Substitutions in a minibinder against a Bacillota DAGKc domain-containing protein

The target was a DAGKc domain-containing protein from Bacillota, possibly a single domain of the full protein. The site was a largely helical surface, with exposed leucines and alanines bordered by arginines, lysines and tyrosines. The binder was a helical minibinder of 84 residues.

Target sequence: MSLAIIANPAAGRGRGQRVAHLVEDMLKDRAVDFEILYTKKHRHGIELAEKASRNHEIVAAIGGDGTIGEVLEGILHSNSILGIIPGGTGNDYSRGLGLPRQTEAALDVILGGNPTRIDVGVETDKVFGVLASIGFPVTVIEHTNEHRDGPLKGSLAILASVAYTLRNLRTYPVEITLDNQVIVEDVVGIMVMNMPYGGGGLKFAPDARYDDGHFTVVIIGRVGKLELATTLPKVYSGGHVGHPKVTMIRAQRVKIECEPLPKMFDGDLCSATPFNAHIRPQAARVMMPKKP

Starting binder sequence: DEDVEEEFEELLWELEDQLEELEEEAEEGPPELNEERVEKLEEAMELVMNMIEMEDDSEISEENMEKFQELMAQFIIIFMGYVQ

Predicted starting complex, target first:
């Protein structure tokens, strides 16, 4: 078994580096051969993972969901198997795949688990394993990034960004093509889900599966700011399902045309709409726990 | 687990008390973010995050989850007053 590790040392405000050091020590103690490479900038994980995939059976990511998505993208056209060790804040990859969040347990899965195939979303030049989104969730992340040096930190800063975005809530006229169906609607946001969770544990699509050849597309129509504020906490338990303004549709291909809006893929902000994605069934292998 | 459910109920009461205090302070005058207010907001947020983790790891009754969701909505609305 040949193992490469792509680590983002800055993930989780430095937790990524601490996790990488712990993993190095554990691998040395177990006499496991490995190579470790550190990302230095946004999207560097794609390049490092692509190179590592040429001569490593397993390419593991240490970082947040964005780093994991980069490593997934980099190995997608290879025979390498993705390993996941969370070192960031969101952990939606681990949550959606049922993987342990504790570092040693995650490493044990990589070293002793079974390769399992998962579906992968492909948009023009971008790969995503968890979700893509536009509208409200992207605005929240933009606000959080713009205010990272402010007095509020961590989850509280995100909550403040949610509150700000709610006070300034917008809707967007969109044309959505879902396979053969066309929808024209004013939306607060759209999430194209490959897994049930996003945004750090929000259960946007409780019935989404990473292995059924489909996205679950979550469309949030026009709602008022107070109604949205009271509905958002219900998403943690899936209680938003059935809300009159929440529509969920399964699709293999998704196009979204609207005014230019930034797109977000696995937590990373990217270029503006139009959005045009399709599912690639069973396109990647991930190290997962052996079934009992 | 009955022990986990009882602990969750105690945290619900604590969270409700903290949010009521924050709400009363906002009504008595213009809200401002000072060190004391940030500390109180951080305490409430830590409580919310602990309760989310408890729900993720254990089965919590529908009644207590509905109350928790109401309190989280209240927290969001209180915060909307601060971020003007």
């Amino acid at each position: 078994m040949s193992l490469a590790i792509i680590a983002n040392p800055a993930a989780g405000r430095g937790r990524g580096q601490r996790v990488a050091h712990l993993v190095e020590d554990m691998l040395k103690d177990r006499a496991v051969d490995f190579e470790i490479l550190y990302t230095k900038k946004h999207r560097h994980g794609i390049e490092l993972a692509e190179k590592a995939s040429r001569n490593h059976e397993i390419v593991a990511a240490i970082g947040g969901d964005g780093t994991i998505g980069e490593v997934l993208e980099g190995i997608l056209h290879s025979n390498s198997i993705l390993g996941i060790i969370p070192g960031g804040t969101g952990n939606d990859y681990s949550r959606g795949l049922g993987l342990p969040r504790q570092t040693e347990a995650a490493l044990d899965v990589i070293l002793g688990g079974n390769p399992t195939r998962i579906d992968v979303g492909v948009e023009t030049d971008k790969v995503f394993g968890v979700l893509a989104s536009i509208g409200f969730p992207v605005t929240v992340i933009e606000h959080t990034n713009e205010h990272r040096d402010g007095p509020l930190k961590g989850s509280l800063a995100i909550l403040a960004s949610v509150a700000y975005t709610l006070r300034n809530l917008r809707t967007y006229p969109v044309e959505i093509t879902l396979d053969n169906q066309v929808i024209v609607e004013d939306v607060v946001g759209i999430m194209v889900m490959n897994m049930p969770y996003g945004g750090g544990g929000l259960k946007f699509a409780p019935d989404a599966r990473y292995d059924d050849g489909h996205f679950t597309v979550v469309i949030i129509g026009r709602v008022g700011k107070l109604e949205l504020a009271t509905t958002l906490p219900k998403v943690y338990s899936g209680g938003h399902v059935g809300h009159p303004k929440v529509t969920m549709i399964r699709a293999q291909r998704v196009k979204i045309e609207c005014e230019p809006l930034p797109k977000m893929f696995d937590g990373d902000l990217c270029s503006a709409t139009p959005f045009n994605a399709h599912i690639r069934p069973q396109a990647a292998r991930v190290m997962m726990p052996k079934k009992p | 687990d009955e022990d986990v459910e009882e602990e969750f109920e105690e945290l619900l009461w604590e969270l409700e008390d903290q949010l009521e205090e924050l709400e009363e302070e906002a009504e008595e005058g213009p809200p401002e973010l000072n060190e004391e207010r940030v500390e109180k907001l951080e305490e409430a947020m830590e409580l919310v995050m602990n309760m989310i983790e408890m729900e993720d790891d254990s089965e919590i009754s529908e009644e207590n989850m509905e109350k928790f969701q109401e309190l989280m909505a209240q927290f969001i609305i209180i915060f909307m007053g601060y971020v003007q």

All structures and binding changes described here were computed, and none was measured. Each design was made from the best so far, the incumbent, and compared with it.

The starting binder engaged the target through its second and third helices and its C-terminal tail. Helix 2 laid nonpolar side chains along target Leu152, Leu156 and Leu159, and paired aspartates with target Arg101. Helix 3 spanned that leucine-rich stretch and another running from target Lys225 to Ser237.

The first design carried A73P, in helix 3, where the alanine rested against target Thr230. It was predicted to bind far worse, and the binder could not be placed on the target with confidence. Proline lacks the amide hydrogen needed for helical hydrogen bonding, so it probably disturbed a helix that supplied much of the interface. The starting design remained the incumbent.

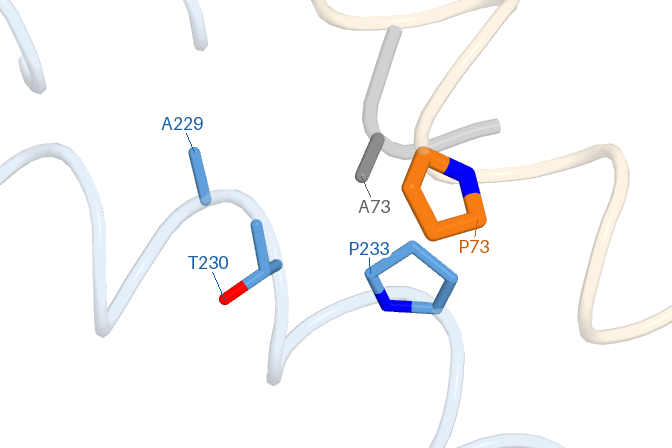
The A73P substitution, with the old side chain in gray, the new one in orange, and target Ala229, Thr230 and Pro233 in blue. In every panel, a dashed line is a polar contact in that particular model; only those that persist from model to model count as bonds in the text.

F75Y+M80L also altered helix 3. Binder Phe75 had touched target Leu159, while Met80 reached among target Ala163, Leu166, Arg167 and Lys225. Predicted affinity decreased sharply, and the pair was dropped. No reliable bound arrangement emerged. A hydroxyl may have been unwelcome beside Leu159, or branched leucine may have fitted less well than flexible methionine, but the effects could not be separated.

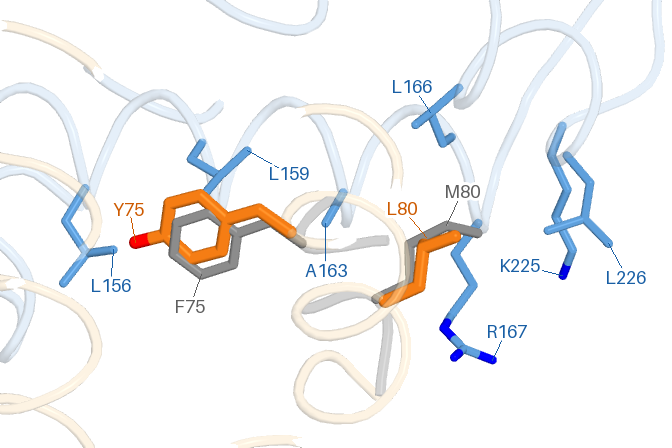
F75Y+M80L, shown with target residues including Leu159, Ala163, Leu166, Arg167 and Lys225.

A73M put a long, flexible side chain in place of the methyl group facing target Thr230. Predicted binding was greatly reduced, with no trustworthy pose to inspect, and alanine was kept. Methionine is comfortable in helices, so crowding was the likelier cause here. Together with the proline result, this suggested that position 73 needed a residue both small and compatible with a helix.

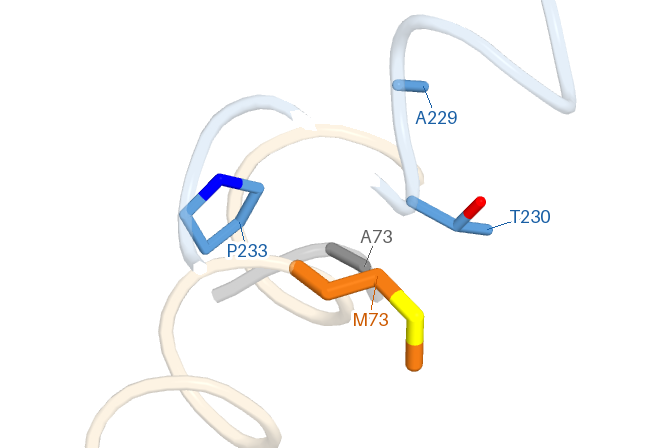
A73M beside target Ala229, Thr230 and Pro233.

F79I replaced a helix 3 ring that lay across target Leu152, Leu156, Leu159 and Ala160. The modelled interface improved by a large margin, and this design became the incumbent. Ile79 kept Leu159 and Ala160, gave up the other leucines and reached target Ala163. Binder Ile76 now also met target Leu159, while binder Gln84 lost its packing against target Arg167. A compact, branched side chain probably suited the surface around these alanines better than the ring, letting the helix seat more snugly.

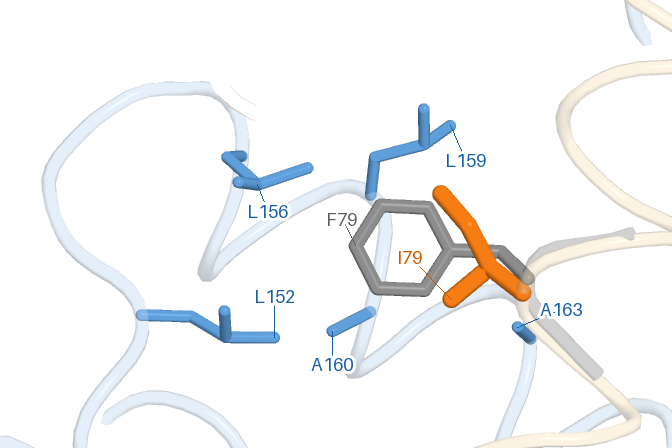
F79I with target Leu152, Leu156, Leu159, Ala160 and Ala163.

E53I+Q69N was made on the F79I background. Glu53, in helix 2, had only grazed target Arg101, whereas Gln69, in helix 3, lay against target Pro233 and Lys234 and hydrogen bonded to Ser237. This design was predicted to bind much worse and was set aside. Ile53 touched target Arg95, and Asn69 kept the packing but lost the hydrogen bond. Among other shifts, binder Met49 replaced Met72 against target Tyr236, and binder Glu42 engaged target Lys153. Asparagine was plausibly too short to reach Ser237, though removing an acid near the target's arginines could also have contributed.

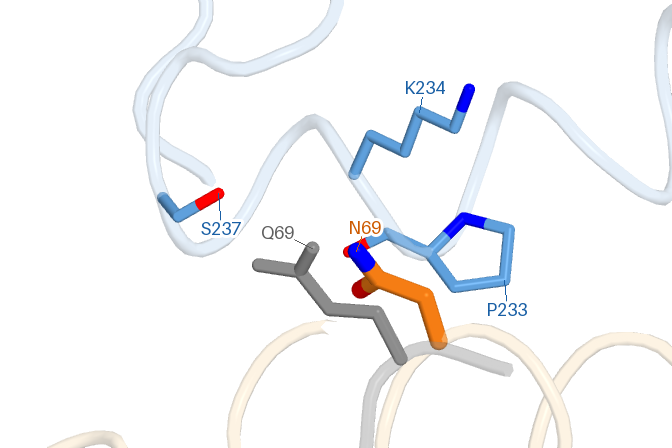
Q69N with target Pro233, Lys234 and Ser237.

M45S+E53N changed helix 2, where Met45 had covered target Ser155, Leu156 and Leu159 and Glu53 sat at the fringe of target Arg101. Predicted binding was essentially unchanged, so the incumbent stayed. Ser45 hydrogen bonded to Ser155 and still touched Leu156, Asn53 had no consistent partner, and binder Ile76 lost Leu159. The new hydrogen bond may have offset the lost nonpolar packing. The charge at position 53 appeared dispensable, at least in this pairing.

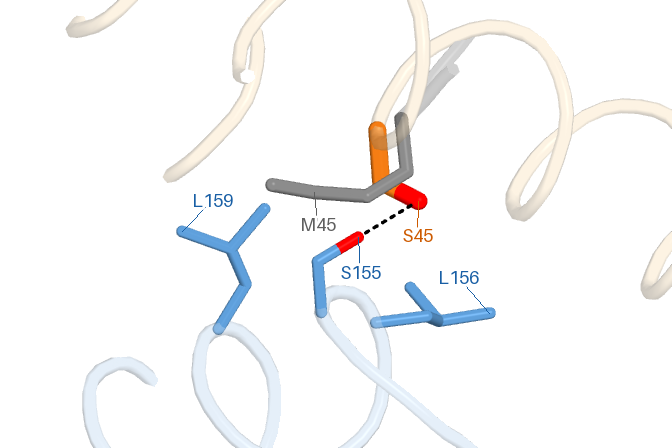
M45S next to target Ser155, Leu156 and Leu159.

L33A+M49Y shortened a loop leucine that brushed target Pro151 and Leu152, and enlarged a helix 2 residue that rested on target Ser155. The modelled interface deteriorated severely, and neither substitution was kept. Ala33 made no lasting contact, and Tyr49 only skimmed Ser155. The rigid ring may have been unable to follow methionine's path, or the leucine may have mattered more than its light contact implied.

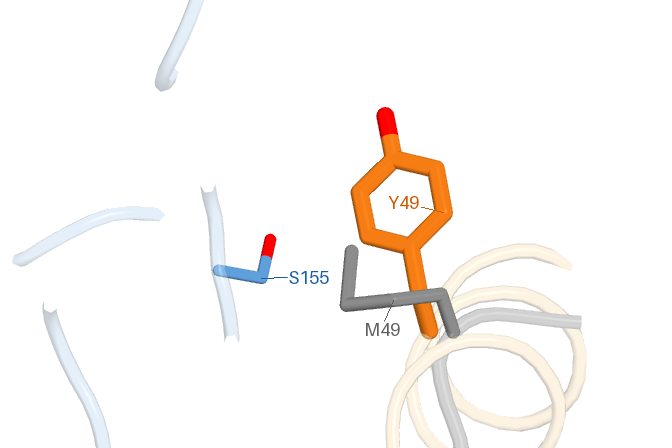
M49Y with target Ser155.

M80Y alone replaced the methionine lodged among target Ala163, Leu166, Arg167 and Lys225. Predicted affinity decreased, and Met80 stayed. Tyr80 held Leu166 and Arg167, with a backbone hydrogen bond to the latter, but no longer met Ala163 or Lys225. Binder Met72 also lost target Tyr236. A flexible, unbranched chain seemed better able to bridge the two target stretches, a reading consistent with the earlier design containing Leu80.

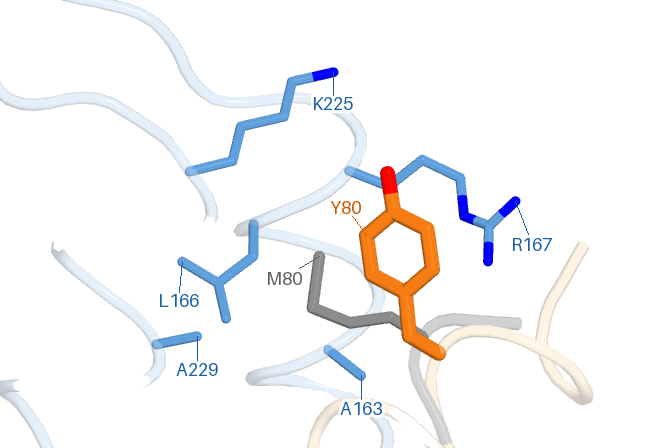
M80Y among target Ala163, Leu166, Arg167, Lys225 and Ala229.

I76L moved the branch point of a helix 3 side chain lying between target Leu159 and Pro233. Predicted binding stayed about level, and the incumbent was retained. Leu76 left Pro233 and touched target Leu159, Val162, Ala163, Leu166 and Ala229. This nonpolar patch apparently accepted either isomer, and a wider spread of contacts brought no clear advantage.

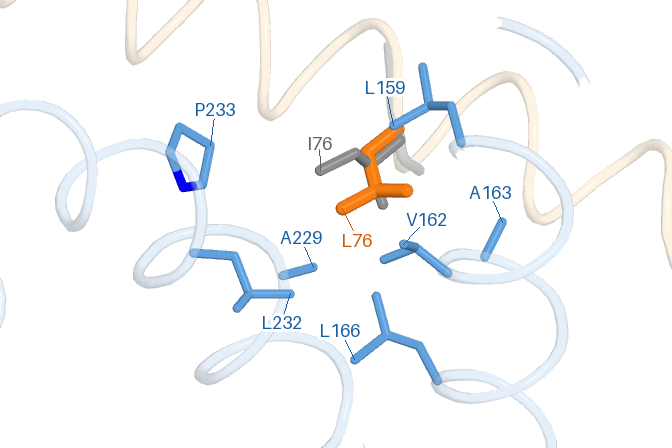
I76L with target residues including Leu159, Val162, Ala163, Leu166, Ala229 and Pro233.

F75W enlarged the helix 3 ring that leaned on target Leu159. Predicted binding was strongly reduced, and the design was discarded. Trp75 reached target Leu156 as well as Leu159, but binder Ile76 lost its contact with Leu159. The indole may have hindered close seating of the helix. Both designs with a larger, more polar side chain here had fared badly, although only this one isolated the position.

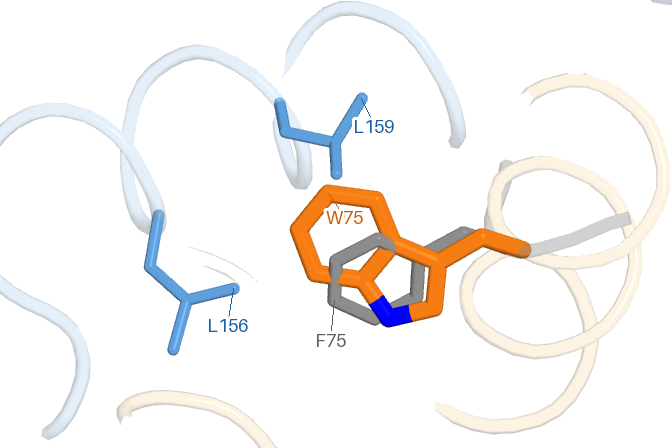
F75W beside target Leu156 and Leu159.

D57P replaced a helix 2 aspartate that formed a salt bridge with target Arg101. The design was predicted to bind worse, so Asp57 was kept. Pro57 found no stable contact with the target. Loss of the charge pair was the simplest explanation, though proline could also have strained the local backbone.

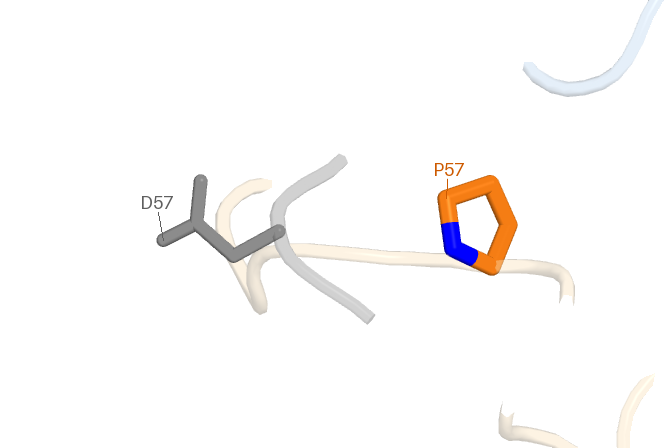
D57P, with the old binder laid onto the new pose and no target residue near enough to be drawn.

L41M+Q84P combined a helix 2 substitution with one at the C terminus. Leu41 had lain against target Leu156, and Gln84 made only glancing contact with target Tyr164, Arg167 and Asn168. Predicted affinity increased, and the design became the incumbent, carrying F79I with it. Met41 still met Leu156, while Pro84 settled against Tyr164 and made a backbone hydrogen bond to Asn168. Proline may have steadied the tail, where there was no helix to break. The new contacts were at position 84, but neither substitution was tested alone, so the gain belonged to the pair.

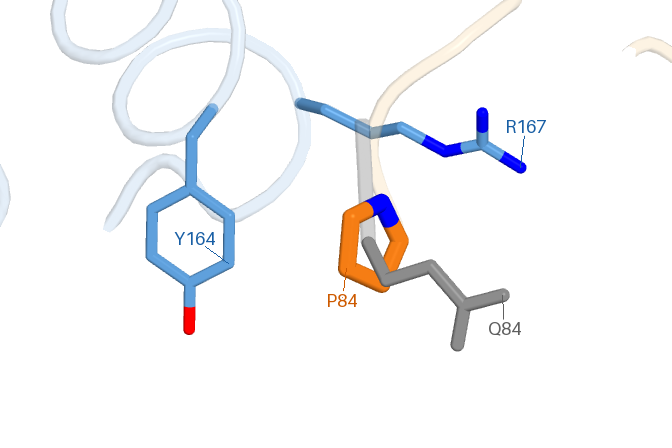
Q84P with target Tyr164 and Arg167.

I77L, made on this new incumbent, swapped isomers at a helix 3 position that pressed on target Leu226. A large decrease in predicted affinity followed, and Ile77 was retained. Leu77 made only faint contact with target Leu226 and Ala229, and binder Val83 lost target Ala163. Isoleucine's branch close to the backbone probably filled space against Leu226 that leucine left open.

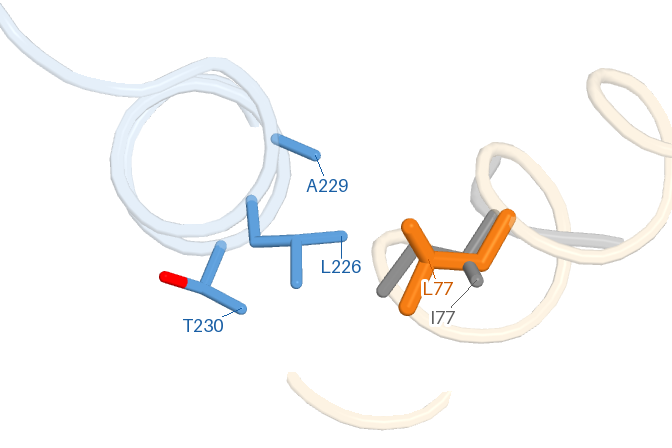
I77L near target Leu226, Ala229 and Thr230.

E42Q removed the charge from a helix 2 residue that lightly touched target Leu156. The modelled interface deteriorated, and the substitution was not adopted. Gln42 lay against target Lys153 and Leu156 and hydrogen bonded to the Lys153 backbone. Binder Glu46, Met49 and Asp57 gained contacts with target Ser155, Tyr236 and Lys203, respectively. However, binder Leu33 lost target Leu152, Met45 lost target Leu156, and Asp56 lost a salt bridge to target Arg95. These mixed changes did not clearly explain the outcome.

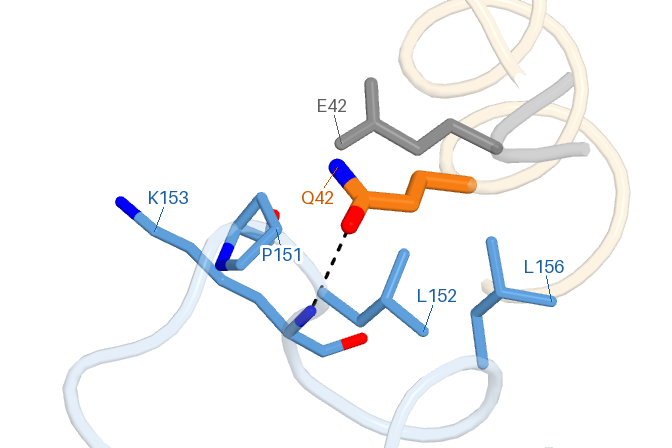
E42Q with target Pro151, Leu152, Lys153 and Leu156.

The best design overall was L41M+F79I+Q84P. It was predicted to bind far better than the starting design, and its interface was modelled with confidence.

Final binder sequence: DEDVEEEFEELLWELEDQLEELEEEAEEGPPELNEERVEKMEEAMELVMNMIEMEDDSEISEENMEKFQELMAQFIIIIMGYVP

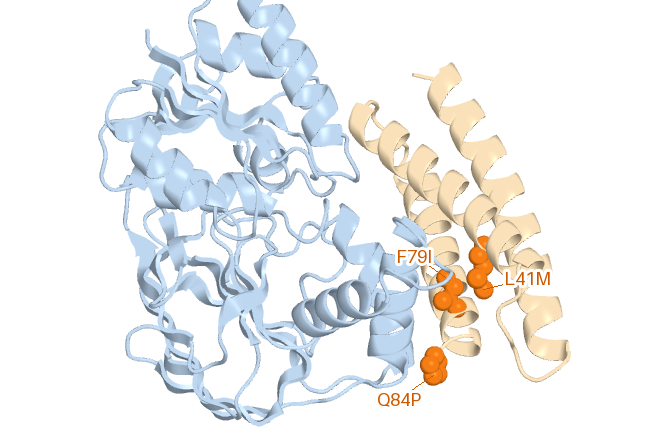
The whole final complex, with the target in pale blue, the binder in pale orange, and binder Met41, Ile79 and Pro84 as orange spheres.

Against this target, the predictions favored a closely fitted nonpolar face on binder helix 3. The clearest gain came from compact isoleucine at position 79, over target Leu159, Ala160 and Ala163. Around it they favored small Ala73 against target Thr230, Phe75 against Leu159, beta-branched Ile77 against Leu226, and flexible Met80 reaching from Ala163 to Lys225. Position 76 accepted isoleucine or leucine.

Around that core, the favored design kept binder Asp56 and Asp57 facing the target's Arg95 and Arg101 patch, and Gln69 within reach of target Ser237. It also had Leu33, Met41 and Met49 along the target stretch from Leu152 to Leu156, and Pro84 against target Tyr164. The evidence for positions 33, 41, 49, 69 and 84 came only from paired substitutions, as did the apparent tolerance at 45 and 53. The predictions disfavored proline at helical positions 57 and 73, added bulk at 73, 75 and 80, leucine at 77 and glutamine at 42. Side-chain shape appeared to be a better guide to predicted binding than the gain of extra contacts.